User: Here are the sequences.

Target: MQRNKIVSAMRLLNTIQQFSLRTGRDPYTRELLALLGSWGYGEGVLRFVEEMGLVERYRGNCSAGTRRKCLFNRLTEKGLEYMTHAGVMMNLLAPRNREALPH

Starting binder: SNKEMIRQLLEEFREAVRQQGPSSSKIASGARFLLILAGDKELAEEVMRFFKGLEKDGYLPPEVFKEIKSLYRSYFESQ

Backbone model:
């Protein structure tokens, strides 16, 4: 259970990063959840990363030329650090399925 | 809310260090992750006590612990 949330958060943060690289902007919540589908546990994982300060949320125009407001999701510096180190930690703790280290 | 997760990860980390002897860089990376995950100062202090223990047991060079301590201050004391 707990490890699934860590991995899901990694995937959510990576999705935000990839979106930003492709588009030059932060995704709003509906865009992000659509990309995640049922895969990332959407709202629960987003709350987790927001509460930990990995993502900042802010209001802005949903698109250029509209006054409709959306809630956008931006990676914080802490969120970037999480992505960098979470994978190392999970690899460190995981049993080696292919090769077990003898020591 | 992260308290049980952190304590479980610390126990698993201790066992991994005991069995595998991870490099200082992997230990430092794990410390950064655990401090990020802690979310509050009280739990982060528990993480720091764990890494101080690793230093005392010879699994963590003093200079790496100094780096981890600097990170702790950055996240919980200097902002």
């Amino acid at each position: 259970m707990q490890r699934n949330k860590i991995v899901s958060a990694m995937r959510l943060l990576n999705t935000i990063q990839q979106f930003s690289l492709r588009t030059g902007r932060d995704p709003y919540t509906r865009e992000l959840l659509a990309l995640l589908g049922s895969w990332g546990y959407g709202e629960g994982v987003l709350r987790f990363v927001e509460e930990m300060g990995l993502v900042e949320r802010y209001r802005g125009n949903c698109s250029a030329g509209t006054r409709r407001k959306c809630l956008f999701n931006r990676l914080t510096e802490k969120g970037l650090e999480y992505m960098t180190h979470a994978g190392v930690m999970m690899n460190l703790l995981a049993p080696r399925n292919r090769e077990a280290l003898p020591h | 809310s992260n308290k049980e997760m952190i304590r479980q990860l610390l126990e698993e980390f201790r066992e991994a260090v005991r069995q595998q002897g991870p490099s200082s860089s992997k230990i430092a990376s794990g410390a950064r992750f655990l401090l990020i995950l802690a979310g509050d100062k009280e739990l982060a202090e528990e993480v720091m006590r764990f890494f101080k223990g690793l230093e005392k047991d010879g699994y963590l060079p003093p200079e790496v612990f100094k780096e981890i301590k600097s990170l702790y201050r950055s996240y919980f004391e200097s902002q």

The target is an ArnR1-like winged helix-turn-helix domain-containing protein from Thermocladium. Where does this 79-residue minibinder sit?

Expert: All structures and binding outcomes here are computed, not measured. The site is mostly helical and largely hydrophobic. Binder helix 1 runs from target Q2, I6 and F48 to target L92 and L93, with binder E12 forming a salt bridge to target R3. Helix 2 covers target M52 and the face from K78 to M89, where binder S29 hydrogen-bonds to target H85. Each variant is compared with the working design, the best so far.

User: Does M5K/Q8N/K26W/I36Q increase binding, decrease it or leave it unchanged?

Expert: Predicted binding decreases sharply, and no reliable pose emerges. Binder M5 in helix 1 normally rests on target Q2, I6 and F48, and I36 in helix 2 on target K78, E81 and Y82. Making both polar plausibly weakens two anchors, though the changes at the peripheral binder positions 8 and 26 may contribute.

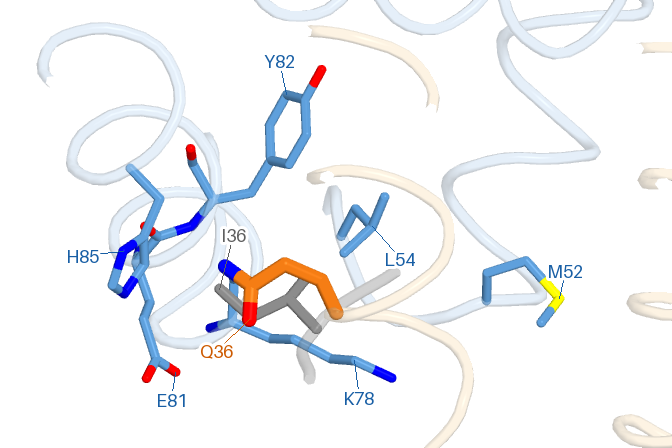
I36Q near target K78, E81 and Y82, with the old side chain gray, the new one orange and target residues blue. Each close-up shows one of several predicted models, with close polar atoms joined by dashes; the discussion ignores those that don't recur across predictions.

User: Is L9F/A16E/K26R/R32K likely to hurt the interaction?

Expert: No, it is predicted to stay about the same, so the starting design remains. In binder helix 1, F9 keeps target I6 and adds L93, while E16 leans on target L92. In helix 2, R26 only grazes the target and K32 still meets target H85. The added contacts bring no net benefit.

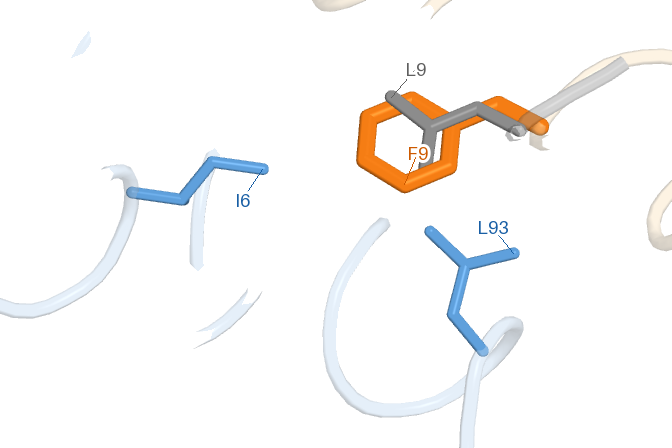
L9F beside target I6 and L93.

User: Would G21P be a gain or a loss?

Expert: A predicted gain, and it joins the working design. Neither residue at this binder loop position holds a steady target contact. Elsewhere, binder K26 picks up target L92, binder L37 target F48, and binder Y75 target K78. Proline restricts the backbone, so it may help by steadying the loop before helix 2.

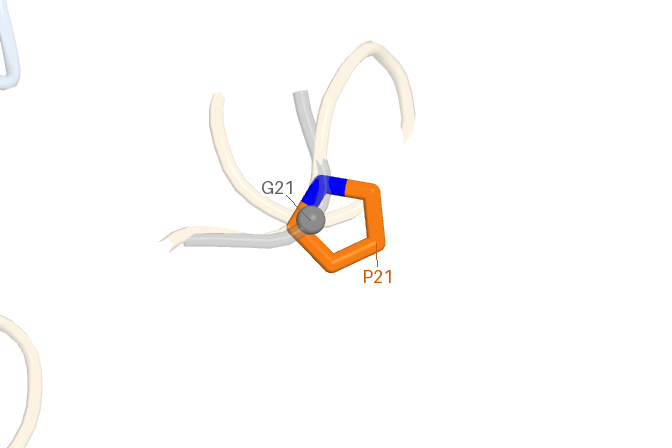
G21P, with no target residue close enough to draw.

User: What does M5A/E12Y/S29G/I36E do to binding?

Expert: Modelled binding becomes much weaker, with no dependable pose. The changes shorten binder M5, remove the charge pairing binder E12 with target R3, and delete the binder S29 hydroxyl that bonds to target H85. Binder position 36 also turns acidic near target E81. Any of these could be responsible.

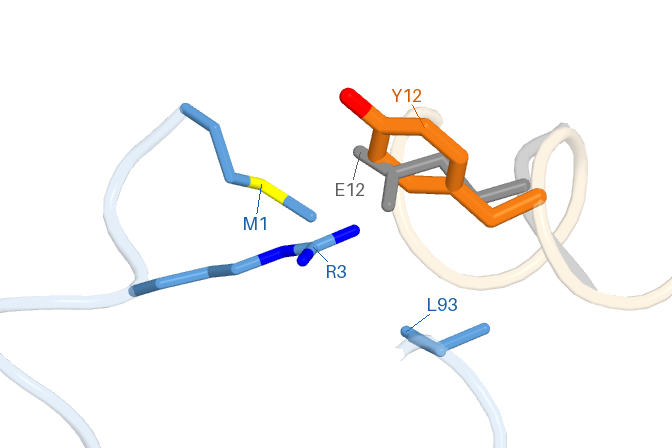
E12Y laid onto the earlier design's pose, near target M1, R3 and L93.

User: Is E12F/F13Y/K26L/R32Q affinity-enhancing, affinity-reducing or neutral?

Expert: Strongly affinity-reducing in the prediction, which finds no convincing placement. Phenylalanine at binder 12 cannot form the salt bridge to target R3, and tyrosine adds a hydroxyl where binder F13 meets the nonpolar target M89 and L92. Both are plausible costs, inseparable from the two helix 2 changes.

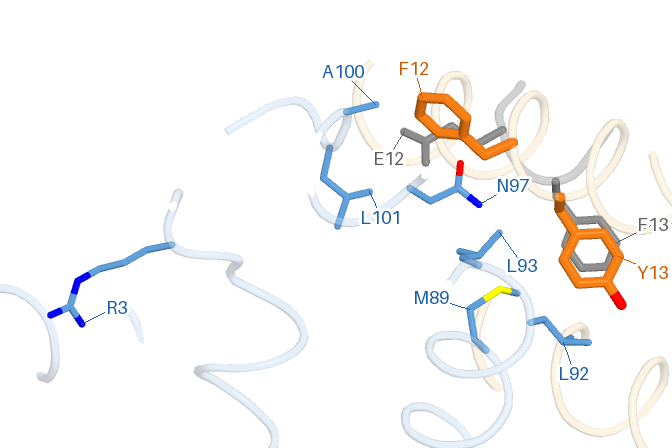
F13Y and E12F near target R3, M89, L92 and L93.

User: How would you classify the effect of Q8N/A16L/K26V/F33L on binding?

Expert: Decreased, by prediction. Binder L33, central in helix 2, keeps target Y82, A86 and M89 but loses the phenylalanine's contacts with I6 and H85. Binder E12 also loses target L93. Binder L16 gains target L92 and L37 gains target Y82, evidently without compensating, while positions 8 and 26 keep their partners. No single change is isolated.

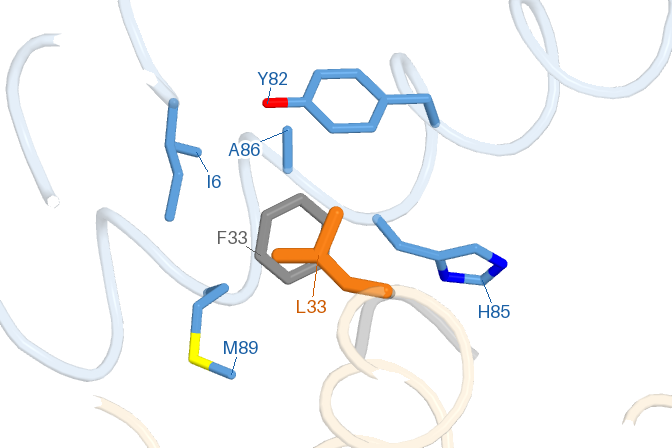
F33L among target I6, Y82, H85, A86 and M89.

User: Should I expect Q8G/L9N/F13N/R32Y to harm the interaction?

Expert: Yes, the predicted harm is large, and the pose becomes uncertain. Binder L9 ordinarily covers target I6, and binder F13 covers target M89 and L92. Asparagines suit these greasy surfaces poorly, and glycine at binder 8 may loosen helix 1.

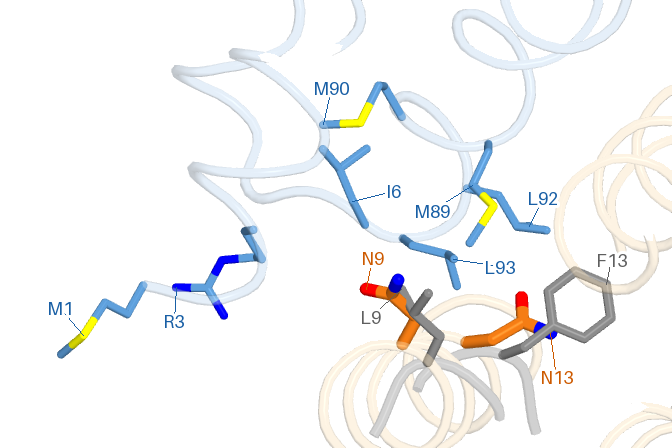
L9N and F13N near target I6, M89, L92 and L93.

User: Gain or loss for M5V/Q8I/F13K/Y75E?

Expert: A large predicted loss, with no trustworthy pose. Valine shortens binder 5, and lysine puts a charge at binder 13, facing hydrophobic target M89 and L92. In binder helix 4, the tyrosine that touches target K78 and hydrogen-bonds to target E81 is also gone. The blame could be shared.

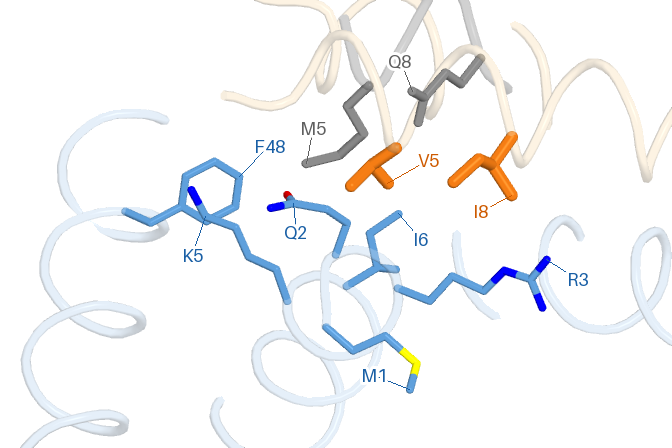
M5V and Q8I near target Q2, I6 and F48.

User: What consequence does Q8H/F13L/F33L/I36M have?

Expert: Predicted binding becomes stronger, and all four changes enter the working design. Binder H8 sits more firmly on target Q2, and binder L13 meets target L92 and L93 instead of M89 and L92. Binder L33 holds target Y82, H85, A86 and M89, while M36 keeps the isoleucine's partners. Binder K26 gains a hydrogen bond to target N91, although binder Y75 loses its contacts.

Positions 13, 33 and 36 all stay hydrophobic, which may let the face repack. F33L also appears in an earlier losing variant, so its own contribution is unresolved.

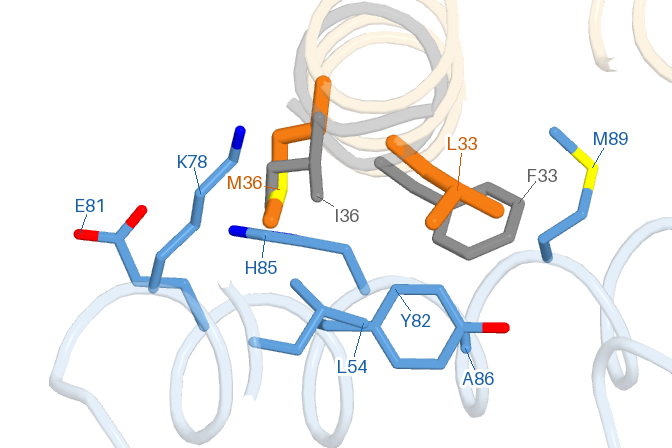
F33L and I36M along target K78, E81, Y82, H85, A86 and M89.

User: Does L13F/Q19L/L33D/L34K enhance affinity, reduce it or leave it alone?

Expert: It greatly reduces predicted affinity, leaving no credible pose. Binder L33 and L34 both cover target M89, and charges there would be costly to bury. That seems a likelier cause than restoring the original phenylalanine at binder 13 or changing binder Q19, which has no stable target contact.

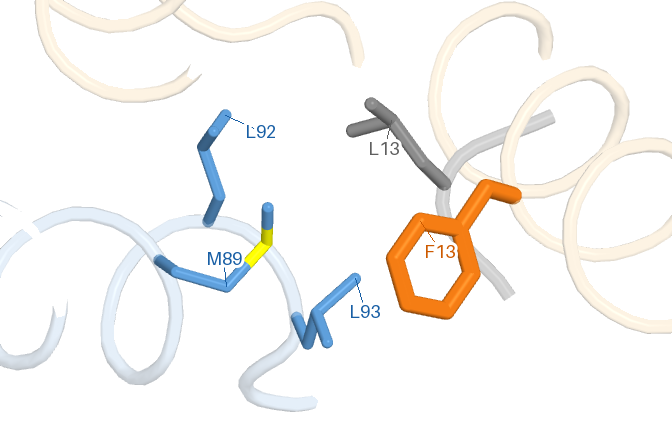
L13F laid onto the earlier design's pose, near target M89, L92 and L93.

User: Is binding increased, decreased or unchanged with H8Q/A16V/P22V/G30A?

Expert: Increased in the model, so this becomes the working design. Binder V16 in helix 1 settles on target L93 and A30 in helix 2 on target M89, where the smaller residues only brushed the surface. Binder Q8 and loop residue V22 keep target Q2 and L92 respectively, and binder M5 adds target K5.

Binder L13 loosens from target L92 and L93, and binder K26 loses its hydrogen bond. Modest nonpolar additions may fill gaps well enough to outweigh that, though no change is tested alone.

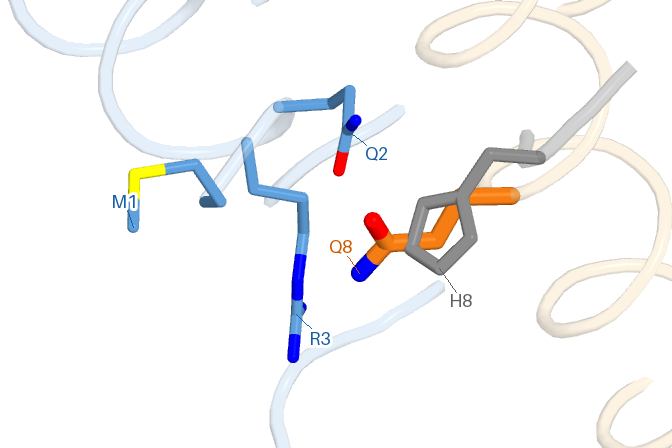
H8Q near target M1, Q2 and R3.

User: Would Q20M/K26R/A30R/L33D hurt?

Expert: Yes, severely, according to the prediction, which yields no settled pose. Binder A30 and L33 both lie against target M89. A long arginine and a charged aspartate probably fit that nonpolar spot badly, and this is the second such failure containing L33D.

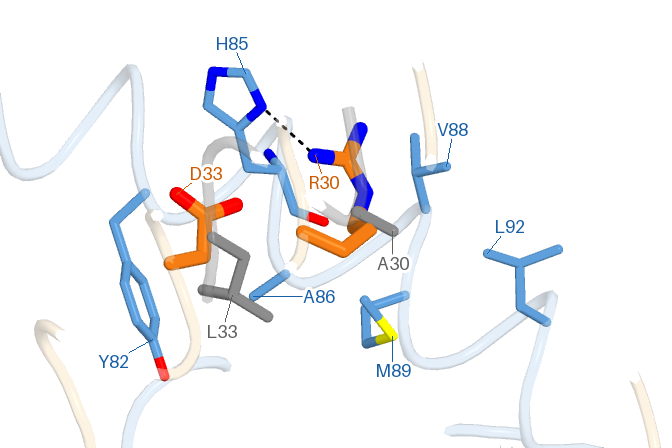
L33D and A30R near target Y82, H85, A86 and M89.

User: Is R32K alone a gain or a loss?

Expert: Neither, as predicted, and the working design keeps arginine. Both long, positive side chains lie against target H85 from helix 2, suggesting that this contact does not need arginine's particular tip.

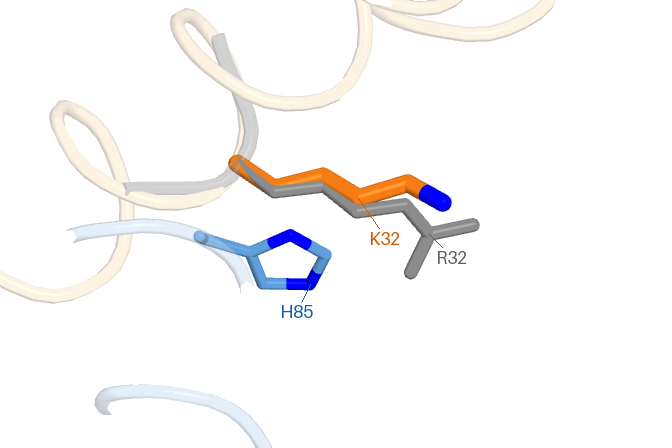
R32K beside target H85.

User: What happens to binding with N2E/Q20M/K26A/L37E?

Expert: It is predicted to become much weaker. Binder E2, near the chain's start, gains a salt bridge to target K5, and binder E37 a hydrogen bond to target Y82. But position 37 gives up target F48 and M52, binder M5 loses target F48, and binder A26 loses target V88. The new polar bonds apparently cannot replace that hydrophobic cover.

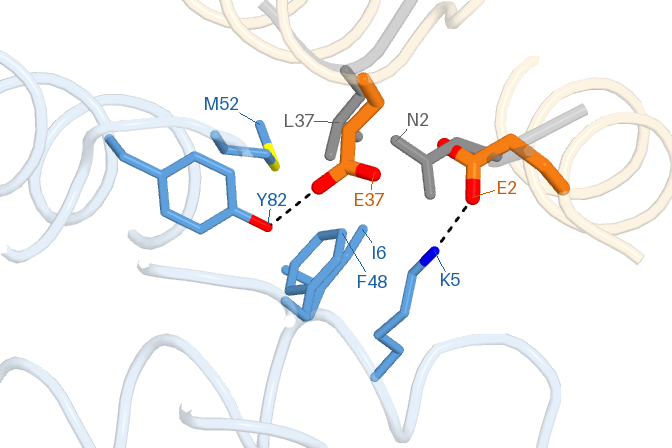
L37E and N2E near target K5, F48, M52 and Y82.

User: How does L9Q/L13I/Q20E/L37M rate: affinity-enhancing, affinity-reducing or neutral?

Expert: Affinity-reducing in the prediction. Binder Q9 touches target I6 and M89, bringing a polar amide into nonpolar surroundings. Binder M37 keeps target M52 but trades F48 for I6 and Y82. Binder K26 swaps target L92 for a hydrogen bond to N91, while binder I13 and E20 add little. Positions 9 and 37 are the likeliest culprits.

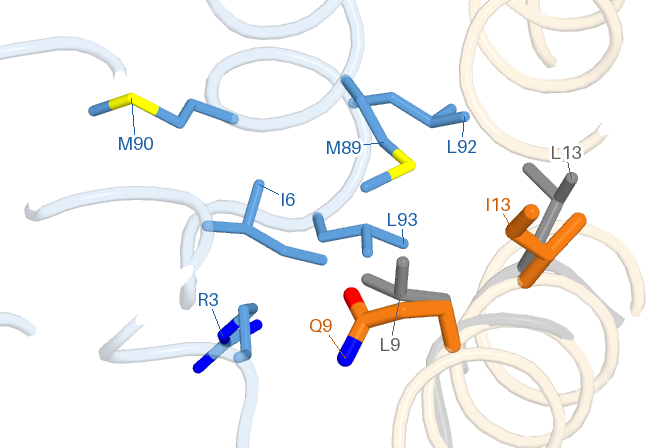
L9Q and L13I near target I6, M89, L92 and L93.

User: How would you classify F50N's effect on binding?

Expert: Essentially unchanged by prediction, and it is not carried forward. Binder position 50 lies in helix 3, and neither side chain steadily contacts the target. This says little about its importance to the binder's own stability.

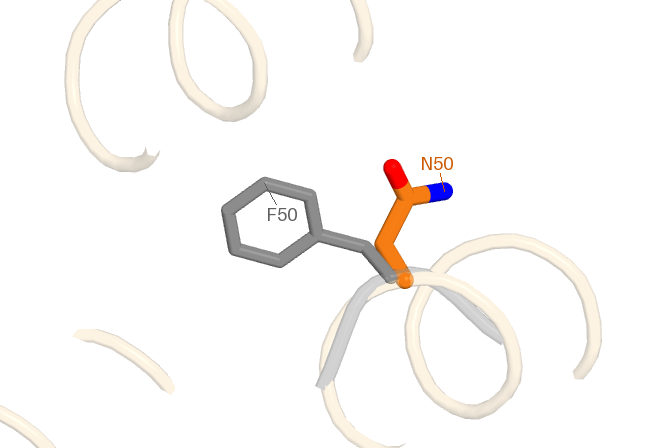
F50N, with no target residue near enough to show.

User: Is Q8E/Q20S/R32I/M36L likely to damage the interaction?

Expert: Yes, it is predicted to. Binder E8 hydrogen-bonds to the backbone of target Q2, and binder I32 still meets target H85. However, binder L36 retains only target K78 and E81, dropping Y82, and neighbouring binder L37 loses target F48. Reduced cover of those two aromatic rings may explain the decline.

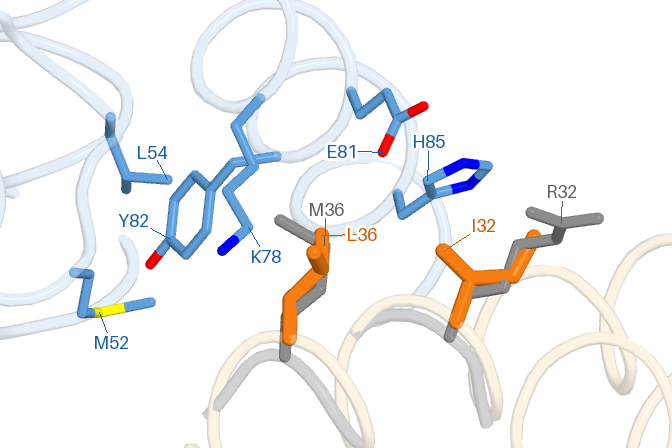
M36L and R32I near target K78, E81, Y82 and H85.

User: Would L9Y/V16A/Q20S/R32Q be a gain or a loss?

Expert: A large predicted loss. Binder Y9 reaches target R3, I6 and L93 and hydrogen-bonds to the R3 backbone, while binder Q32 hydrogen-bonds to target H85. Binder L13 gains target L92 as binder K26 loses it, and binder A16 only skims target L93. Undoing the valine may matter, but the contacts do not explain so large a drop.

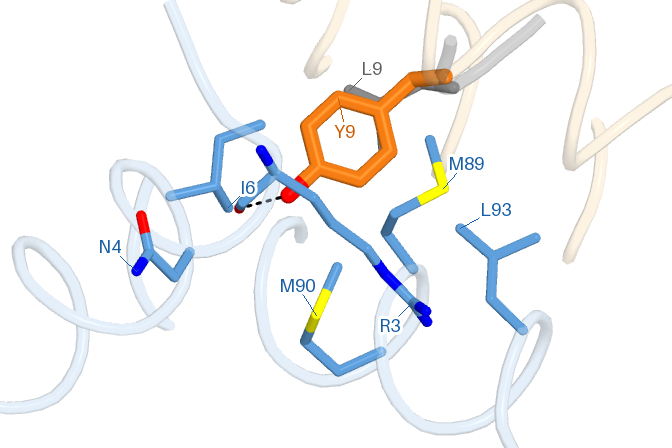
L9Y near target R3, I6 and L93.

User: What consequence does Q8T/V16F/Q20Y/L37W have?

Expert: Modelled binding becomes far weaker, with no well-defined pose. Binder V16 already reaches target L93, and binder L37 fits against target F48 and M52. Large rings at these positions may crowd the interface, although the changes at binder 8 and 20 cannot be excluded.

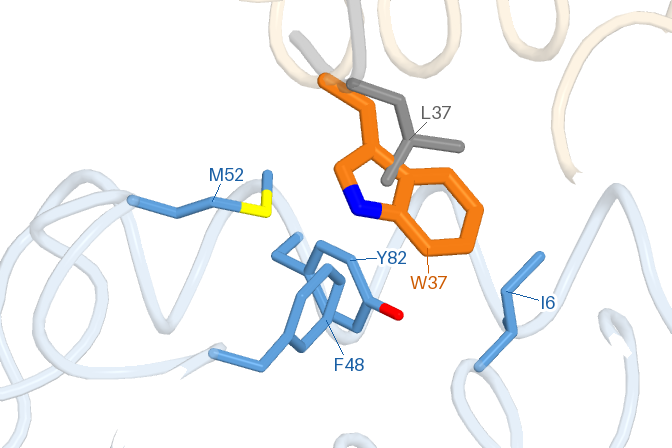
L37W laid onto the earlier design's pose, near target I6, F48, M52 and Y82.

User: Which design comes out best overall?

Expert: The working design carrying F13L/A16V/G21P/P22V/G30A/F33L/I36M, with binder position 8 back to glutamine. It is predicted to bind far better than the start, with a confidently modelled interface.

Final binder: SNKEMIRQLLEELREVVRQQPVSSSKIASAARLLLMLAGDKELAEEVMRFFKGLEKDGYLPPEVFKEIKSLYRSYFESQ

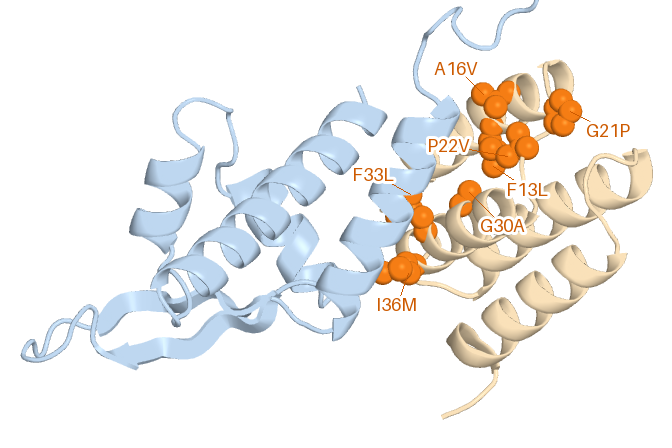
The final complex, with the target pale blue, the binder pale orange and side chains that differ from the start as orange spheres.

User: What does this target want from a binder?

Expert: The predictions favor a continuous hydrophobic face of small and medium side chains, though most evidence comes from grouped changes. On binder helix 1, that means M5 against target I6 and F48, L9 against target I6, a nonpolar residue at 13, and V16 against target L93. On helix 2, it means A30, L33 and L34 around target M89, with L33 and M36 covering target Y82, and L37 on target F48 and M52.

Around that face, the favored designs keep binder E12 paired with target R3, binder S29 bonded to target H85, and binder K26 across target V88 and L92. Arginine or lysine serves at binder 32, and proline at binder 21 helps without a steady contact of its own.

The predictions argue against charged or strongly polar residues at binder 5, 9, 13, 30, 33, 34, 36 and 37, and against bulky rings at 16 and 37. They also discourage giving up hydrophobic packing to gain a hydrogen bond or salt bridge.